Design review of a minibinder against hemerythrin-like protein PA1673

A phenylalanine presented on a loop marked one end of an otherwise largely helical site on the hemerythrin-like protein PA1673, from Rhodospirillales. Beyond it, two target helices offered nonpolar side chains mixed with histidines, an arginine and several glutamates. Every structure and outcome described here was computed, and none was measured.

Target sequence: MPAWTESLSVGVPVLDEHHRHLFHLLATLDGMAGGSVGQDAVRSVFDDLNGYIAYHFAEEEAMMARADFPFLELHRHSHQTIAMRVADMSAELSMANVERVIRELHDFLVGWLVHHIEIEDFEYRPFLSGDK

Starting binder sequence: GLTPREKRRARALREAIEVKRVYVRGFDRIIAASGRMSGAEFARELRRLLRIYERAMRPIIRRYNA

Folding the sequences together gives this model.
Amino acid sequence: MPAWTESLSVGVPVLDEHHRHLFHLLATLDGMAGGSVGQDAVRSVFDDLNGYIAYHFAEEEAMMARADFPFLELHRHSHQTIAMRVADMSAELSMANVERVIRELHDFLVGWLVHHIEIEDFEYRPFLSGDK
Amino acid sequence: GLTPREKRRARALREAIEVKRVYVRGFDRIIAASGRMSGAEFARELRRLLRIYERAMRPIIRRYNA
């Protein structure tokens, strides 16, 4: 199970905290994948995950906009694409497929999150706080 | 007019935006296909796209920051 480490810092403490929380939510998903869990509990975690992703992307994009980050619209597009995929996977949830949906969503987000931070988010580091 | 430094930065920015557009098209294709991939295949395709993107962007960003 990957975790946030100092090497993933984007130099903006509030965004680093958001990234840490996303890793926490992924760990929660991983813990649910191996257990007998009720659909309500899984739905609650999926709702939290989708809401937190939307919240984090909106906050990050606002900071990029205030800093006049030149790739903002393309970065926003990448965010929209991921958010839609996560929402689609969450909407597949039923009593018959809970284990599969949890595993697929977890593996998708794990495969994406570290690379997104290191490649796309690191691009905004020179533009956001601390480098005036 | 623009100073020589400002002209260099404007050219680097235009190049970077085009490289980013190519990346975004590749990203959209991988995401659209992700439902037909295993998790390992998805991760491999995304890493490949990101490596190509990073290689193309690195010299452009250096020129922008010079």

The 66-residue binder was modelled with two helices against this site. Its first helix ran from the target's Pro70 and Phe71 past Leu74, His77 and Thr81 to Arg85, while its second came back along the target's Phe108, Trp112, His115, Ile119 and Glu123. All mutations were in the binder, and each variant was made from and compared with the best design at that point, called the incumbent.

The first variant, M57V, shortened a methionine on the binder's second helix that rested against the target's Phe71. It was computed to be neutral and was not kept. The valine made no lasting contact with the target, but binder Leu13 now reached Phe71. With Ala16, Ile17 and Lys20 of the binder also around that ring, the methionine was probably dispensable.

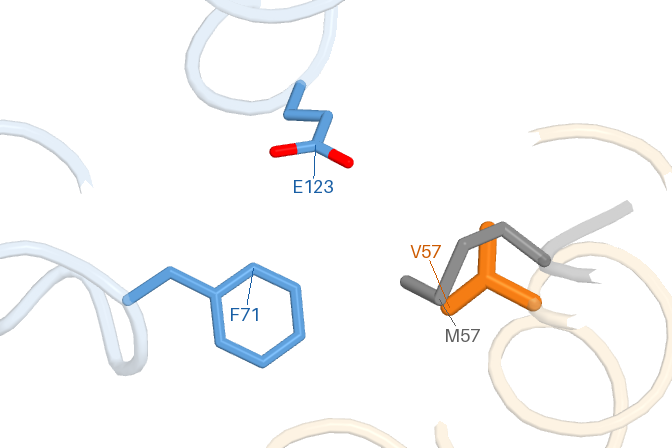
M57V is shown near target Phe71 and Glu123, with the old side chain in gray, the new one in orange and target residues in blue. These views use one predicted model apiece and draw its polar contacts as dashes; the discussion ignores those that don't recur across predictions.

F27K, F42Y and Y64F were made together. Binder Phe27 had lain across the target's Ser78, Thr81 and Ile82, Phe42 had met target Phe108, and Tyr64 had no regular partner. The combination was computed to be strongly unfavorable. The binder could no longer be placed reliably, so there were no new contacts to read. Burying a charge in place of the Phe27 ring was a plausible cause, though that mutation was not tested alone.

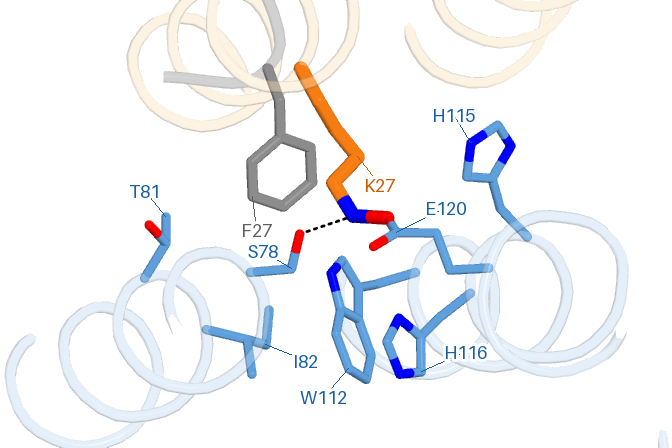
F27K is shown among target Ser78, Thr81, Ile82 and Trp112.

Another variant combined K20I, R47F and L50W. Binder Lys20 had leaned on the target's Phe71 and Leu74 and formed a salt bridge with Glu123. Binder Arg47 and Leu50 had both touched target His115, with Leu50 also reaching Ile119. The computed effect was unfavorable by a wide margin, and the binding arrangement became uncertain. Loss of the salt bridge or crowding by the new aromatic rings could each have contributed.

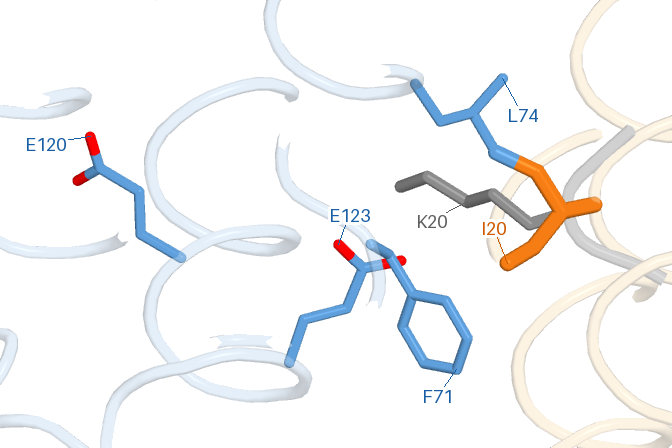
K20I is shown with target Phe71, Leu74, Glu120 and Glu123.

S34E replaced a serine at the end of the binder's first helix that was hydrogen-bonded to the target's Arg85. This mutation was computed to be unfavorable. Yet the glutamate formed a salt bridge with Arg85 and lay against target Phe108, while binder Leu13 and Tyr64 picked up the target's Phe71 and Phe127, respectively. These gains did not explain the result, although stripping water from a carboxylate beside an aromatic ring may have cost more than the bridge returned.

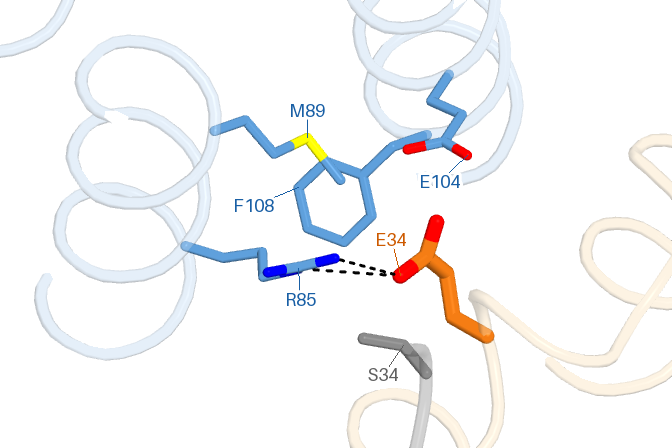
S34E is shown beside target Arg85, Met89, Glu104 and Phe108.

Binder Tyr23, on the first helix, had rested on the target's Glu120 and made a hydrogen bond to it. Changing it with Y23R was computed to be unfavorable, and no dependable model of the complex emerged. Arginine complemented the glutamate's charge in principle, so the result suggested that the tyrosine's rigid ring and well-placed hydroxyl mattered more than charge.

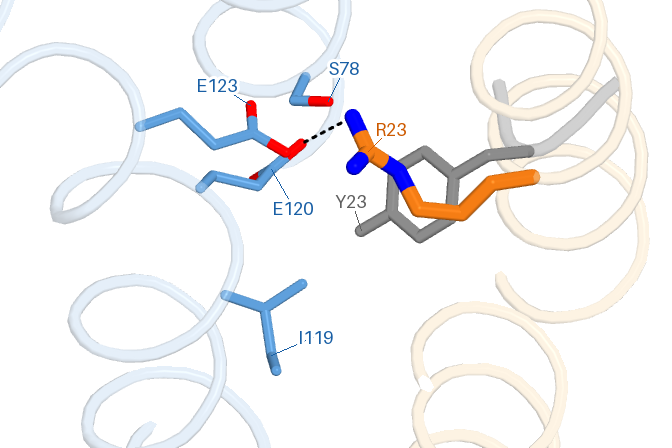
Y23R is shown near target Ile119, Glu120 and Glu123.

I31W enlarged a first-helix isoleucine seated among the target's Thr81, Arg85 and Phe108. The variant came out unfavorable in the computation, with the binder's position left in doubt. The indole was probably too large for the space between those side chains.

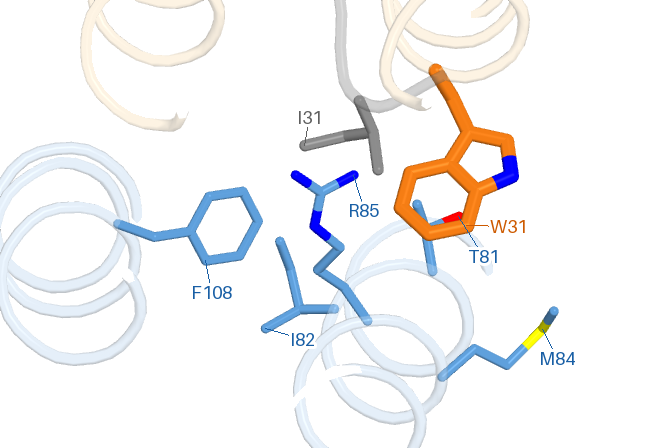
I31W is shown among target Thr81, Ile82, Arg85 and Phe108.

I17M, D28F and Y53V altered both binder helices. Ile17 had touched target Phe71, Asp28 had hydrogen-bonded to target His77 and Thr81, and Tyr53 had covered target Ile119 while hydrogen-bonding to Glu123. Together the mutations were computed to be highly unfavorable, and they gave no trustworthy geometry. Neither phenylalanine nor valine could supply the former side-chain hydrogen bonds, a likely cost that could not be divided among the mutations.

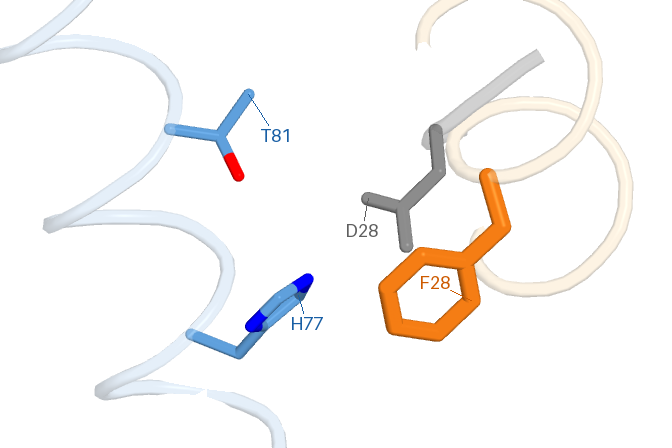
D28F is shown opposite target His77 and Thr81.

I31D put a short, acidic side chain where the binder's isoleucine met the target's Thr81, Arg85 and Phe108. The change was computed to be unfavorable. The complex was too uncertain to show whether the aspartate paired with Arg85. Taken with the tryptophan result, this implied that position 31 suited a nonpolar side chain of moderate size.

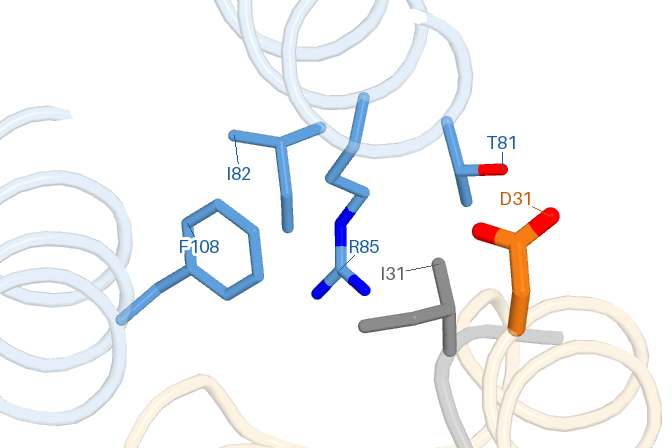
I31D is shown with target Thr81, Ile82, Arg85 and Phe108.

The next variant carried F27V, L46F and E54I. Binder Phe27 had covered the target's Ser78, Thr81 and Ile82, Leu46 had sat against target Trp112, and Glu54 had only grazed target Ile119. Computation rated the set unfavorable and did not settle on a placement. Valine may have left a gap where the ring had been, in keeping with the earlier variant that also lost Phe27, but in both cases other mutations could have been responsible.

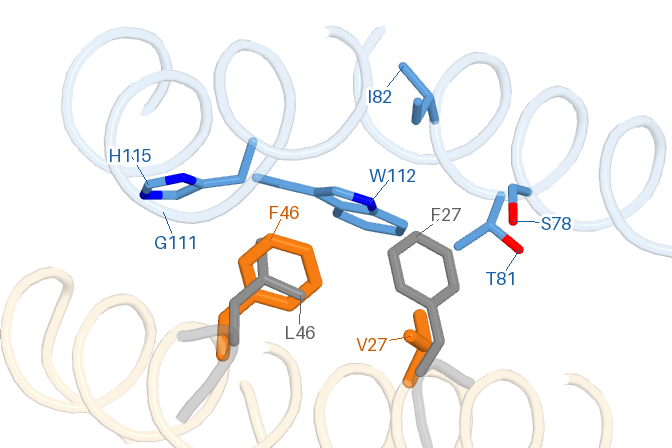
F27V and L46F are shown with target Ser78, Thr81, Ile82, Trp112 and His115.

V22A trimmed a first-helix valine that had no persistent contact with the target. Its computed effect was negligible, and the incumbent stayed. The alanine likewise stood clear of the interface, which probably explained the tolerance. Elsewhere, binder Tyr23 gained contact with target Ile119, and binder Leu46 took over from Leu50 against target His115.

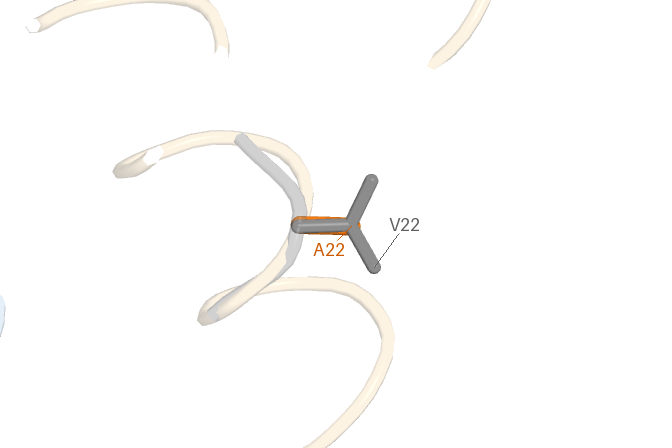
V22A is shown with no target residue close enough to be drawn.

D28K reversed the charge of the binder aspartate that hydrogen-bonded to the target's His77 and Thr81. The reversal was computed to be unfavorable, leaving the docking poorly defined. Lysine's longer side chain could not accept hydrogen bonds, so it was presumably a poor substitute for the carboxylate.

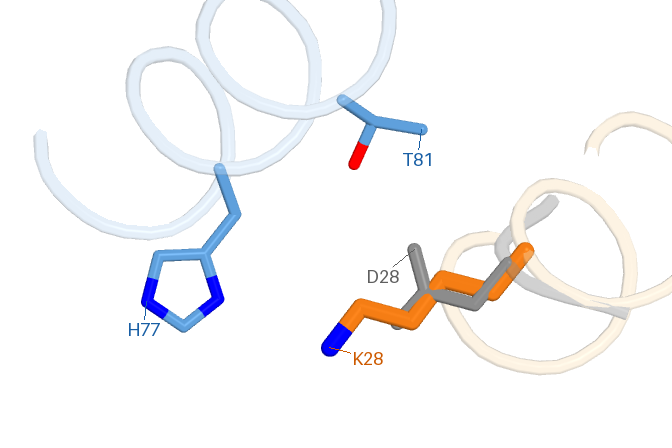
D28K is shown facing target His77 and Thr81.

K20Y, L46A and Y64S came as a group. Binder Lys20 had bridged to target Glu123 while touching Phe71 and Leu74, Leu46 had met target Trp112, and Tyr64 had made no stable contact. A large unfavorable effect was computed, with no reliable picture of the interface. As in the variant containing K20I, the lysine's salt bridge was no longer possible, and alanine may also have left Trp112 less covered. Neither explanation was isolated.

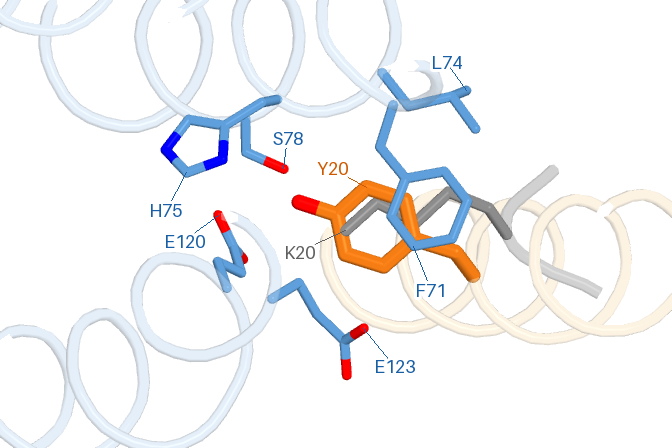
K20Y is shown near target Phe71, Leu74, Glu120 and Glu123.

D28Q offered the target's His77 and Thr81 a neutral amide in place of the aspartate that had bonded to them. It was computed to be unfavorable, and the binder's orientation was unresolved. Glutamine could still form hydrogen bonds, so polarity alone seemed insufficient. The phenylalanine, lysine and glutamine variants were all consistent with a need for aspartate's short reach, its negative charge, or both.

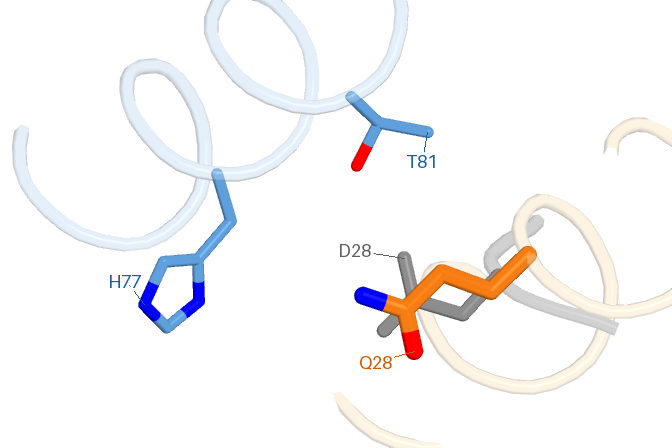
D28Q is shown beside target His77 and Thr81.

On the binder's second helix, R47N shortened an arginine that lay along the target's His115. The computation showed essentially no change, so the mutation was not adopted. Asparagine had no sustained contact with the target, but binder Leu46 now touched His115 and may have made up for the loss.

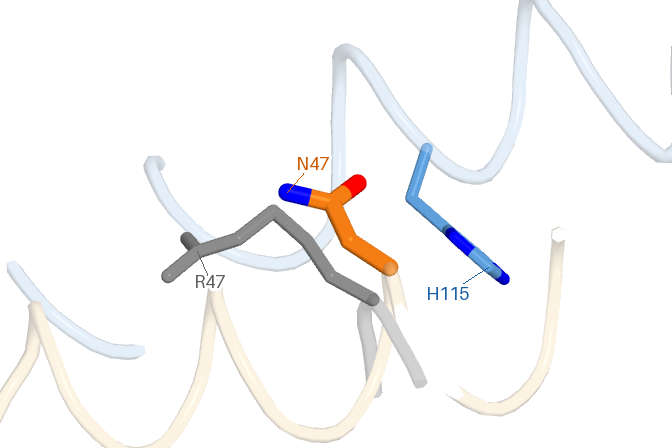
R47N is shown near target His115.

G35P changed a glycine in the loop after the binder's first helix, where it had only brushed the target's Arg85. The mutation was computed to be favorable, and this variant became the incumbent. The proline ring sat against Arg85, while binder Ser34 lost its hydrogen bond to that residue. Binder Tyr23 gained target Ile119, and Leu46 replaced Leu50 at target His115, but those shifts had also accompanied the neutral V22A. The likelier benefits were therefore the added surface against Arg85 and a stiffer loop.

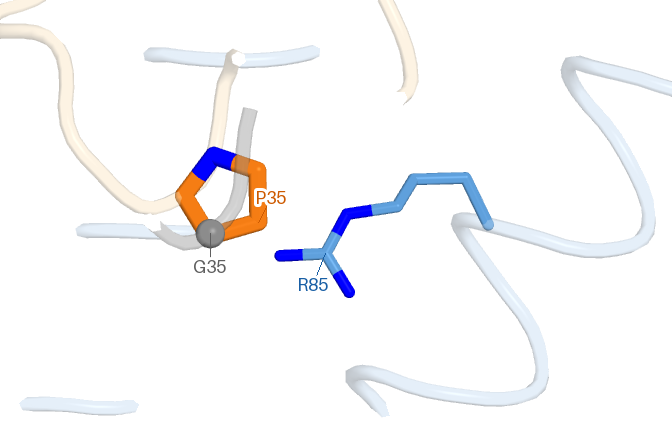
G35P is shown next to target Arg85.

A16M, L50K and I61F were then added to the Pro35 design. Binder Ala16 had touched target Phe71, Leu50 had rested on target Ile119, and Ile61 had no consistent partner. This variant was computed to be strongly favorable, and all three mutations were carried forward in the new incumbent. Met16 stayed on Phe71, which binder Lys20 no longer touched. Lys50 kept the Ile119 contact and added a salt bridge to target Glu118, binder Glu54 settled against Ile119, and Phe61 made no firm contact. Lysine plausibly suited its place by pairing a nonpolar stem with a charged tip, and methionine may have covered Phe71 more fully, but no single mutation could be credited.

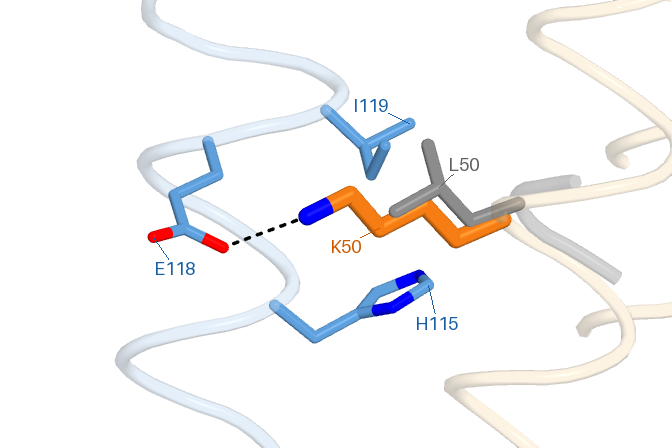
L50K is shown with target His115, Glu118 and Ile119.

I17L exchanged a first-helix isoleucine on the target's Phe71 for its isomer. The swap was computed to be neutral and was not retained. Leucine met the same ring, suggesting that this position was indifferent to where the nonpolar side chain branched.

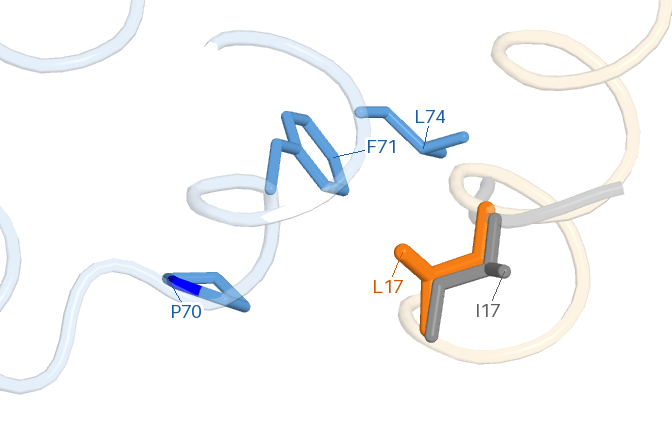
I17L is shown near target Pro70, Phe71 and Leu74.

A33G, A43R and N65M changed one first-helix and two second-helix residues, none of which had held on to the target. The variant was computed to be about level with the incumbent, which remained in place. Binder Arg43 reached target Gly111, Met65 skimmed target Pro126, and Phe61 gained target Phe127, while Gly33 stayed out of contact. The additions may have been too peripheral to matter, or offset by glycine's weak preference for a helix.

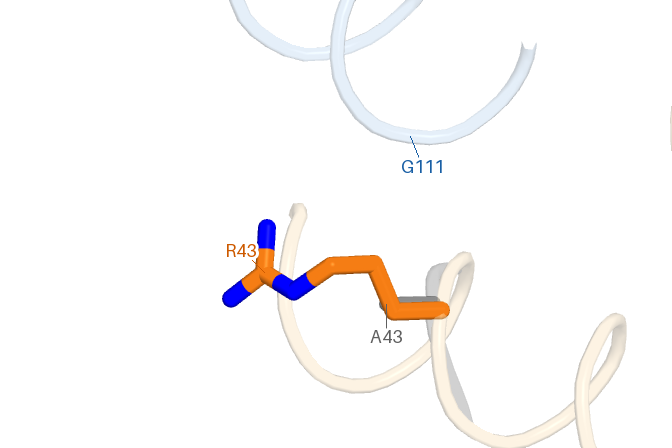
A43R is shown beside target Gly111.

M16L, V22A and I60L were tried together. Of the original binder residues, only Met16 had a regular contact, with the target's Phe71. No appreciable difference was computed, and the incumbent was kept. Leu16 still lay on Phe71, and Ala22 and Leu60 remained off the interface. Binder Lys20 regained Phe71 and formed a salt bridge with target Glu120, without an evident net benefit. Leucine appeared able to stand in for methionine, at least in this combination.

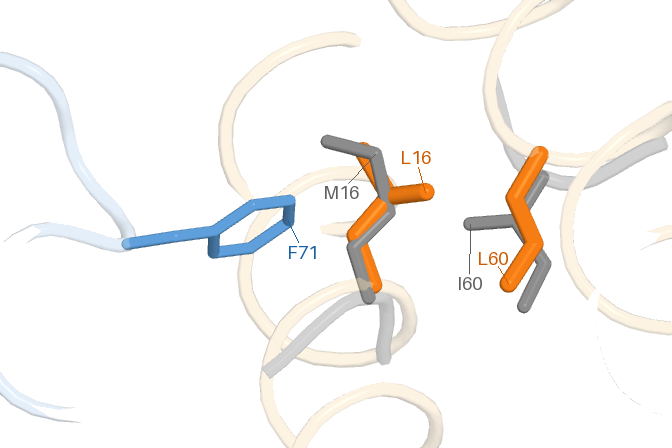
M16L and I60L are shown with target Phe71.

The best design overall carried G35P, A16M, L50K and I61F. Relative to the start it was computed to be strongly favorable, and its interface was predicted with confidence.

Final binder sequence: GLTPREKRRARALREMIEVKRVYVRGFDRIIAASPRMSGAEFARELRRLKRIYERAMRPIFRRYNA

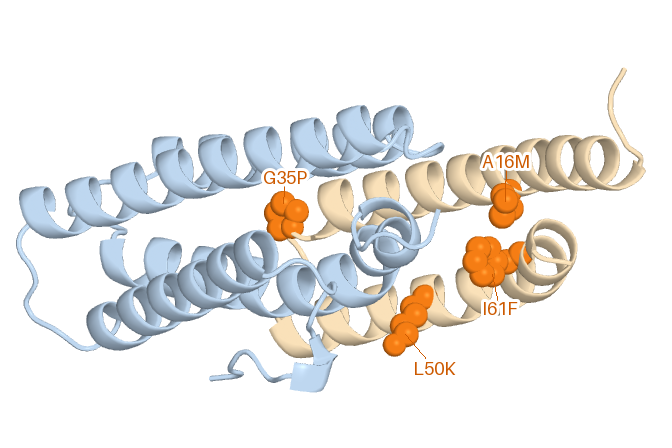
The whole final complex is shown with the target in pale blue, the binder in pale orange and the side chains that differ from the start as orange spheres.

The predictions favored a binder with a closely fitted nonpolar center. In the final model, binder Phe27 covered the target's Ser78, Thr81, Ile82 and Trp112, and the medium-sized Ile31 fitted among target Thr81, Ile82, Arg85 and Phe108. From the binder's second helix, Phe42 met target Phe108, Gly111 and Trp112, and Leu46 met His115. Toward the target's loop, binder Leu13 lay on Pro70, Met16 and Ile17 on Phe71, and Arg21 and Val24 on Leu74. Positions 16 and 17 each accepted more than one nonpolar side chain.

Around that center, the predictions favored specific polar partners: aspartate at binder position 28 for target His77 and Thr81, tyrosine at 23 for target His115 and Glu120, and lysine at 20 with tyrosine at 53 for target Glu123. They also favored proline at 35 against target Arg85, and the combination that placed lysine at 50 across Ile119 toward Glu118. Single mutations supported the choices at 23, 28, 31 and 35, whereas the case for 20, 27, 42, 46, 50 and 53 rested on modelled contacts and combined mutations. Binder positions 22, 47 and 57 tolerated smaller side chains.

The predictions argued against great bulk or an acid at binder position 31, longer replacements for Asp28, arginine at 23 and glutamate at 34, and less directly against giving up Phe27 or Lys20. A nearby opposite charge was not enough to make a mutation favorable. The predicted gains came from variants that left the central side chains intact and added contacts around them.